A helical minibinder on the regulator Xre

The binder covers a largely hydrophobic surface on the C-terminal half of the HTH-type transcriptional regulator Xre, from Bacillales. This surface takes in a short helix, the loop that follows it and one face of a long helix.

Target sequence: MYGNRLSSLRKKKGLSQQELTNLLKLNRSTYSRYETEATEPDYDTLLKLAKFHDVSVDYLLGNTESTTVNVAGQEIELNKTELKVFNEIKKHPIMFHDLQSDPEKKIKELISMWEYTKKIRDEYEKELDPDDDGMEPLPDKE

Starting design, a minibinder of 66 residues: PSFDEMLEVMQNPEEGEKFLMETFKRIEEQHEYIKKNGLSRKAFAELSETIDYFQTLIMMMIVALQ

Structure prediction before any mutation:
């Protein structure tokens, strides 16, 4: 859902809703409704948000589905954005002159570390209070 | 670091592993800081950025090991 993605991208920048809307000259109350999906942003607003976050509009709209890729007999789950990064990396050969003696074991270790850091970030992102996102310095109806 | 800088470091498996583990240590330090001092938007943003770098390094190493 694009609302969750907007919230995640803003939180990654360390911004409150008020700070973000001040920077982009958006109405804060309306923006809050974008993050909850109560109101849809128009095309021009989507472009502003996509440019500000340095992402495509397609990414921002959240049509990304998770997919599983097989890597040396291991399954890793990537969303479409992660898959794009992975495929971009594949275009740039990394030359290991001294290969690991057990690359499948190393890949398992790497995937475990990936999942550990993902869990930490997901838990803290949920712990960041939506009320900290400021539903209310500019109430629509005082 | 930039994507190109990460690719360059990853060309040497010893430097790549070292950089990966240093980045992981940084994540653990940030995690411990948050546990002791509480979660803030700034602390989350810094952690999230470090995790993004770490996960990109992991993807590079996985591709190299295939």
């Amino acid at each position: 859902m694009y609302g969750n993605r907007l919230s995640s991208l803003r939180k990654k920048k360390g911004l409150s809703q008020q700070e973000l809307t001040n920077l982009l000259k958006l109405n804060r109350s309306t923006y809050s409704r974008y993050e909850t999906e109560a109101t849809e942003p128009d095309y021009d607003t989507l472009l502003k948000l996509a440019k500000f976050h340095d992402v495509s509009v397609d990414y921002l709209l959240g049509n990304t589905e998770s997919t599983t890729v097989n890597v040396a007999g291991q399954e890793i789950e990537l969303n479409k954005t992660e898959l794009k990064v992975f495929n971009e990396i594949k275009k740039h050969p990394i030359m290991f002159h001294d290969l690991q003696s057990d690359p499948e074991k190393k890949i398992k270790e790497l995937i475990s570390m990936w999942e550990y850091t993902k869990k930490i970030r997901d838990e803290y992102e949920k712990e960041l209070d939506p009320d900290d996102d400021g539903m209310e310095p500019l109430p629509d109806k005082e | 670091p930039s994507f190109d800088e990460m690719l360059e470091v990853m060309q040497n498996p010893e430097e790549g592993e070292k950089f990966l583990m240093e980045t992981f240590k940084r994540i653990e330090e940030q995690h411990e800081y948050i546990k002791k001092n509480g979660l803030s938007r700034k602390a989350f943003a810094e952690l999230s950025e470090t995790i993004d770098y770490f996960q990109t390094l992991i993807m590079m190493m996985i591709v190299a090991l295939q």

All structures and changes in binding described here come from computation, and none has been observed experimentally. Edited residues belong to the binder, and the partners they touch belong to the target.

The first trial is Arg41Lys+Met60Phe. In the binder's third helix, Arg41 forms salt bridges with Glu19 and Asp132, while Met60 rests on Ile89 and Ile94. Predicted binding after these edits is about the same. Phenylalanine keeps both isoleucine contacts, and lysine loses the bridges, which suggests that they contribute little.

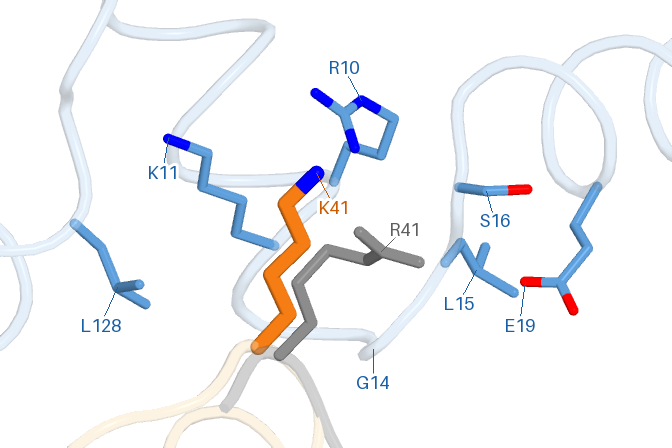
Arg41Lys near target Gly14, Glu19 and Leu128, with the old side chain gray, the new one orange and target residues blue. Throughout, dashed lines are the polar contacts of just the one model drawn; the text counts only contacts that most of the models share.

Ser40Gly+Arg41His+Ile58Leu changes the same arginine, a loop serine that grazes Leu128, and a third-helix isoleucine lying against Leu110, Met113 and Trp114. The edits leave the modelled interaction much as it was. Leucine, similarly sized and hydrophobic, keeps the isoleucine's partners. Histidine trades the salt bridges for hydrogen bonds to the target backbone.

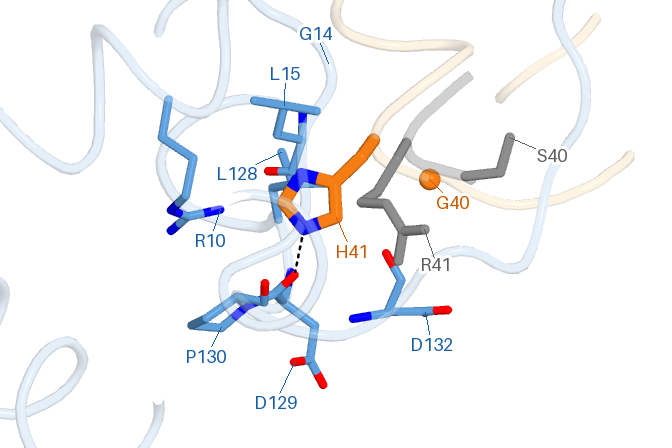
Arg41His and Ser40Gly, with target Gly14, Leu128, Pro130 and Asp132.

Arg41Asp+Leu47Phe reverses the charge at 41 and enlarges a third-helix leucine that touches Tyr124. Bearing these substitutions, the binder is predicted to bind with similar strength. Phenylalanine additionally reaches Ile120, while aspartate only brushes Leu128. Position 41 evidently need not be positive.

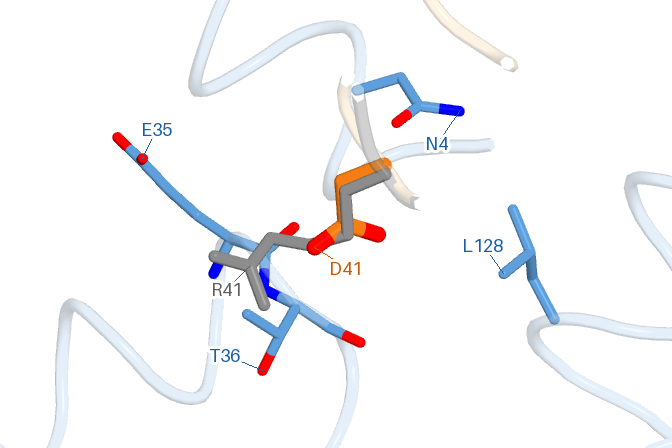
Arg41Asp, with the old binder laid onto the new pose and target Asn4, Glu35, Thr36 and Leu128 drawn.

In Leu7Phe+Leu65Val, the first-helix leucine lies on His92 and Ile94, and the one near the C-terminus sits among Phe96, Gln100, Pro103, Lys106 and Ile107. Computed affinity stays roughly where it was. Phe7 keeps both partners, and the shorter Val65 retains Phe96, Pro103 and Ile107, perhaps the hydrophobic contacts that matter most there.

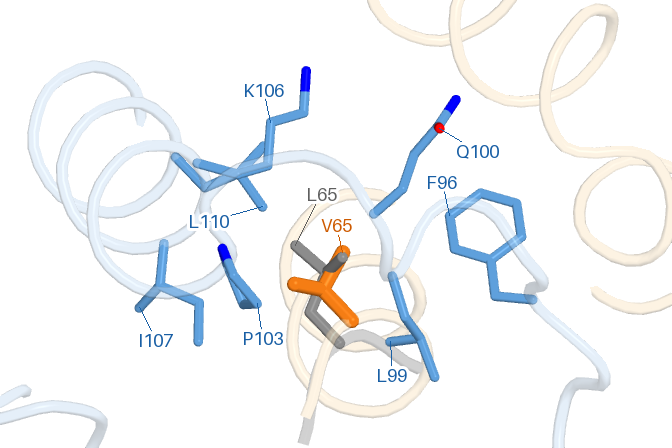
Leu65Val among target Phe96, Pro103, Lys106 and Ile107.

Gln11Glu+Ile58Ala shortens Ile58 and alters a first-helix glutamine that hydrogen-bonds to the backbone of Pro93 and Met95. The binder is expected to hold about as tightly as the best design so far. Glutamate, lacking the amide donor, loses those bonds, and alanine hardly reaches Leu110. Binder Leu20 now meets Leu110 and may compensate.

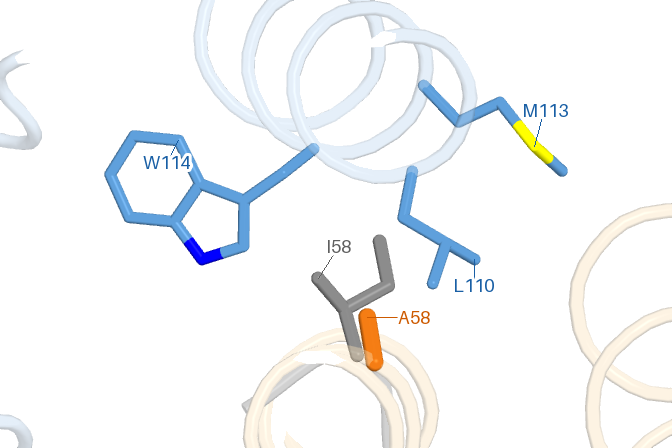
Ile58Ala facing target Leu110, Met113 and Trp114.

Gln11Leu+Asp52Glu+Phe54Leu revisits the glutamine and adds two third-helix edits. Asp52 pairs with Lys12 and Arg121, and Phe54 lies on Met113 and Thr117. The modelled association barely changes. Leu11 makes little contact, Glu52 keeps only the Lys12 bridge and approaches the like-charged Glu82, and Leu54 keeps only Thr117. Binder Leu20 picks up Met113, possibly offsetting that loss.

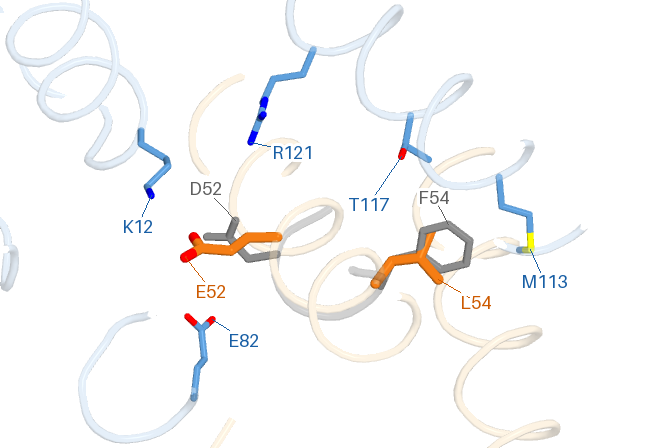
Asp52Glu and Phe54Leu, with target Lys12, Glu82, Met113, Thr117 and Arg121.

Pro13Tyr+Ala64Tyr enlarges residues of the second and third helices that both touch Phe96, with Ala64 also touching Ile94. Predicted binding is essentially unchanged. Tyr13 hydrogen-bonds to Gln100, while Tyr64 reaches Ile89 and forms backbone bonds with Phe96 and His97. Binder Leu7 and Met60 lose Ile94, however, so the gains may be cancelled.

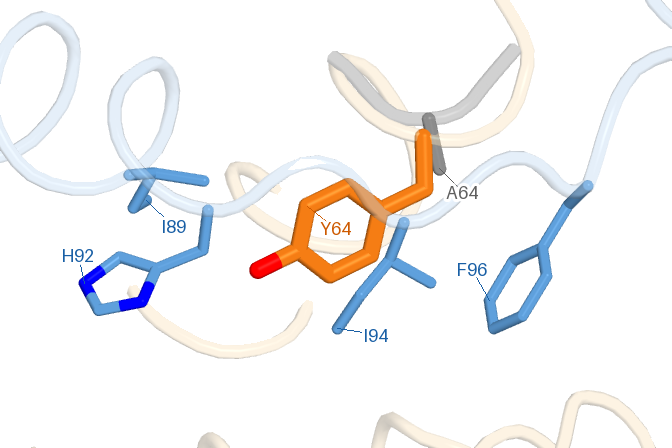
Ala64Tyr beside target Ile89, His92, Ile94 and Phe96.

Leu7Tyr+Leu39Met+Ile58Lys combines positions 7 and 58 with a loop leucine resting on Tyr124, Glu127 and Leu128. These edits weaken the predicted interaction. Tyr7 and Met39 keep most of the old contacts, but Lys58 leaves Leu110, Met113 and Trp114 for Ile111, and binder Gln55 loses its hydrogen bonds to Thr117 and Arg121. Since alanine is tolerated at 58, a charge in this hydrophobic patch is a likelier cause than lost packing alone, though it is not tested separately.

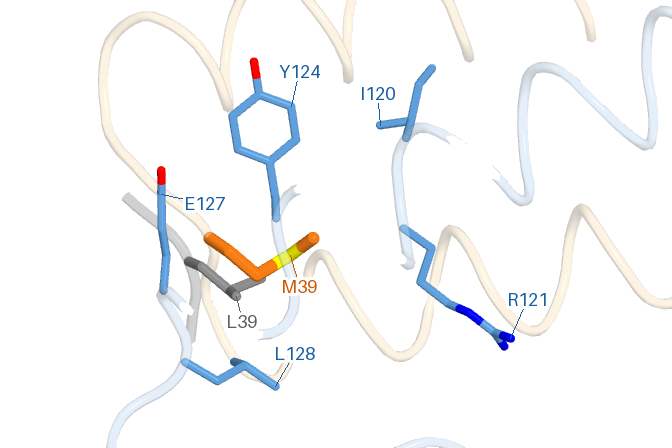
Leu39Met near target Tyr124, Glu127 and Leu128.

Gln11Asp+Met61Asp puts acids in place of the backbone-bonding glutamine and a third-helix methionine touching Leu110. With them, the binder's computed strength is about the same. Asp11 lies against Ile94 and Asp61 still touches Leu110. The contacts do not explain why this charge is tolerated.

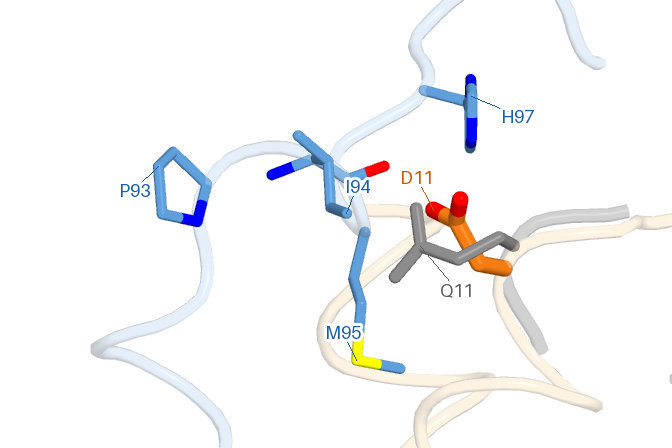
Gln11Asp beside target Pro93, Ile94, Met95 and His97.

Leu47Val+Met60Leu alters the residues lying on Tyr124 and on Ile89 and Ile94, respectively. Affinity is expected to stay put, more or less. Valine scarcely reaches Tyr124 and leucine keeps only Ile89, so neither position seems to need a close fit.

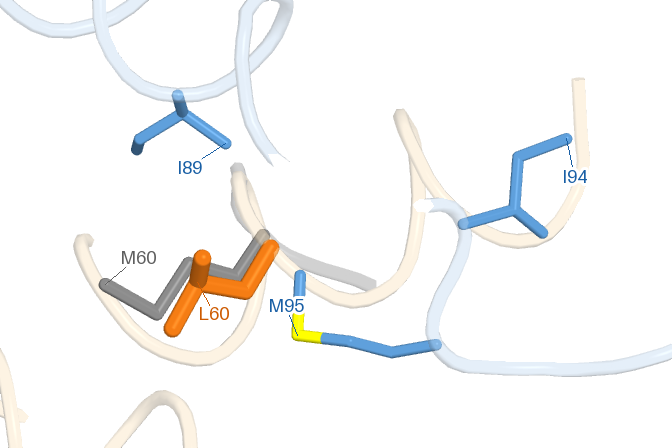
Met60Leu with target Ile89, Ile94 and Met95.

Pro13Glu+Phe19Met changes two second-helix residues, of which the proline touches Phe96 and the phenylalanine has no lasting target contact. This binder is predicted to bind more tightly, and it becomes the best design so far, carrying both edits forward. Glu13 keeps Phe96 and hydrogen-bonds to Asp98, Gln100 and Ser101, while the backbones of binder residues 11 and 14 bond to His97 and Asp98. Replacing proline frees a backbone NH, and carboxylate accepts hydrogen bonds well. Tyrosine here brought no gain, so this particular network may be the reason, although Met19, still out of contact, could contribute indirectly.

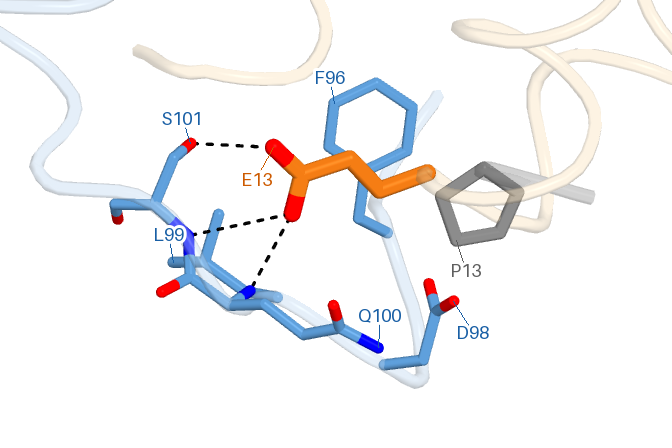
Pro13Glu along target Phe96, Asp98, Leu99, Gln100 and Ser101.

In Gln11Asp+Ala43Leu, the glutamine now has a backbone bond to His97, and the third-helix alanine makes no steady contact. Relative to the best design so far, the modelled association is little altered. Asp11 also leans on His97 and keeps the bond, which needs no particular side chain. Leu43 stays clear of the target.

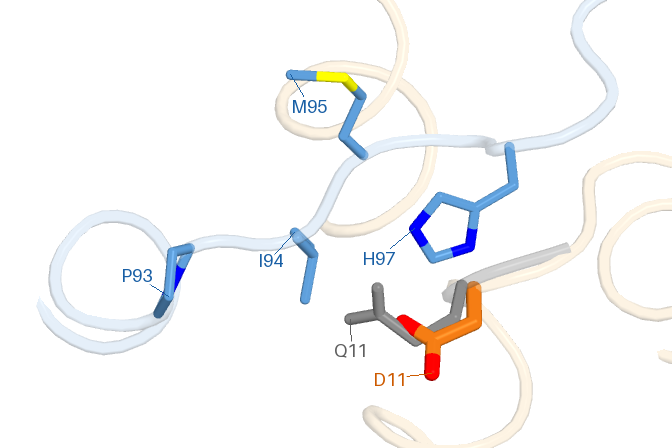
Gln11Asp near target Ile94, Met95 and His97.

Phe54Arg+Gln55Asp charges the middle of the third helix. Phe54 covers Met113 and Thr117, while Gln55 lies on Trp114 and hydrogen-bonds to its backbone, to Thr117 and to Arg121. Predicted binding is far weaker. The binder adopts a different pose in which neither new residue holds the target. Burying charges here is probably costly, but either edit could be responsible.

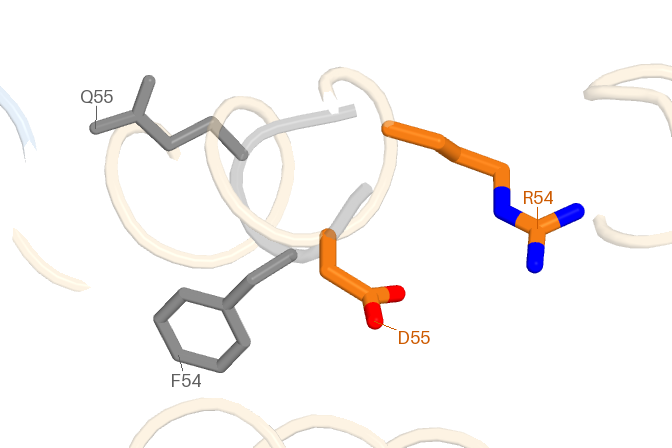
Gln55Asp and Phe54Arg, with the old binder laid onto the new pose and no target residue near enough to draw.

Gln11Asp+Ala45Asn+Tyr53Asp joins the edit beside His97 to two in the third helix, where Ala45 skims target residues Lys11 to Gly14 and Tyr53 has no steady partner. The edits strengthen the computed interaction, and all three pass into the new best design so far. Asp11 again leans on His97, while Asn45 and Asp53 make no lasting contact. Gln11Asp gave no gain in its earlier pairings, and the contacts leave this improvement unexplained.

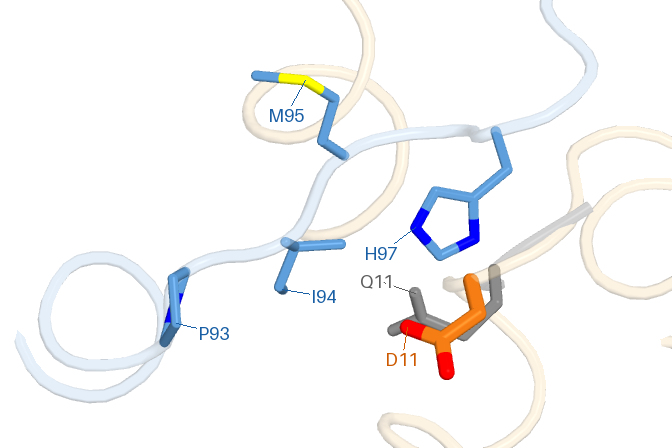
Gln11Asp with target Pro93, Ile94, Met95 and His97.

Gln55Trp+Ile58Trp replaces the glutamine bonded to Thr117 and Arg121 and the isoleucine on Leu110, Met113 and Trp114. So substituted, the binder is predicted to bind far less strongly. Trp55 gains Glu82 and Lys118 but loses Arg121, and Trp58 reaches Ile76 and Ile111 but leaves Met113. Despite the added contacts, two indole rings may be too bulky for this site.

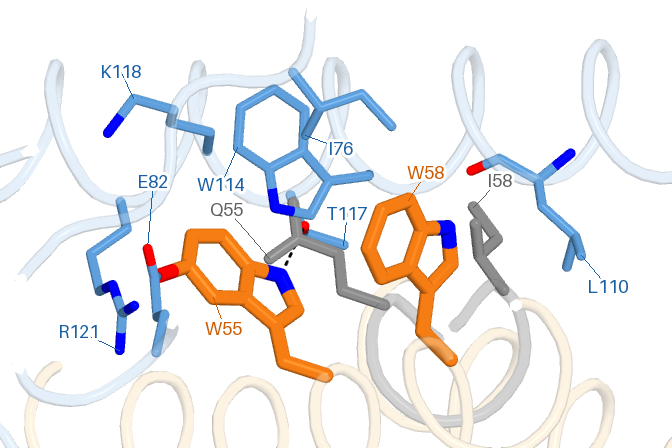
Gln55Trp and Ile58Trp among target Ile76, Glu82, Leu110, Trp114, Thr117 and Arg121.

Leu20Ala+Gln55Lys+Leu65Ile changes that glutamine, a second-helix leucine grazing Leu110 and Met113, and the leucine among Phe96, Pro103, Lys106 and Ile107. Expected affinity falls sharply. Ile65 keeps its partners and Ala20 loses contact. Lys55 bridges to Glu82 but gives up the glutamine's hydrogen bonds and brings positive charge close to Arg121. That is a plausible cause, though the smaller residue at 20 may share the blame.

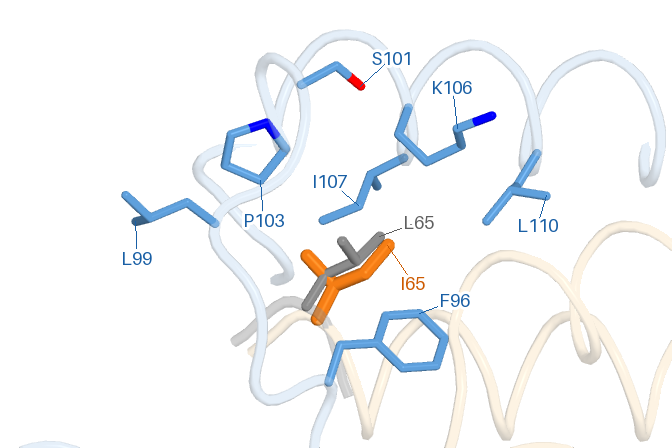
Leu65Ile among target Phe96, Pro103, Lys106 and Ile107.

The best design overall carries Gln11Asp+Pro13Glu+Phe19Met+Ala45Asn+Tyr53Asp. Its interface is modelled with confidence, and its predicted binding is far better than that of the starting design.

Final design: PSFDEMLEVMDNEEEGEKMLMETFKRIEEQHEYIKKNGLSRKAFNELSETIDDFQTLIMMMIVALQ

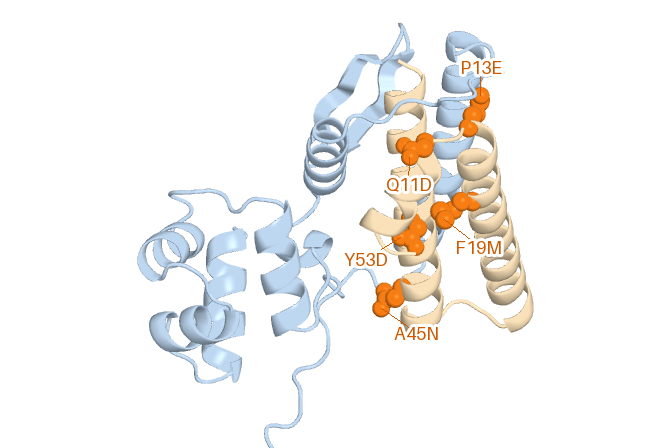
The final complex, with the target pale blue, the binder pale orange and side chains that differ from the start as orange spheres.

The predictions favor a binder whose third helix lays hydrophobic side chains along the target: Phe54 and Ile58 by Met113, Met59 and Val63 by Phe86 and Ile89, and Ile62 and Leu65 by Ile107. Binder His31, Leu39 and Phe44 gather around target Tyr124. Within this surface the predictions favor glutamine at binder position 55, neutral yet able to hydrogen-bond to Thr117 and Arg121, and glutamate at 13, bonding to the target loop from Asp98 to Ser101. Binder positions 11, 41, 47 and 60 accept varied side chains, and 58 accepts small or medium aliphatic ones. The edits to avoid, judged only in combination, are arginine at 54, a charge or large ring at 55, and lysine or tryptophan at 58.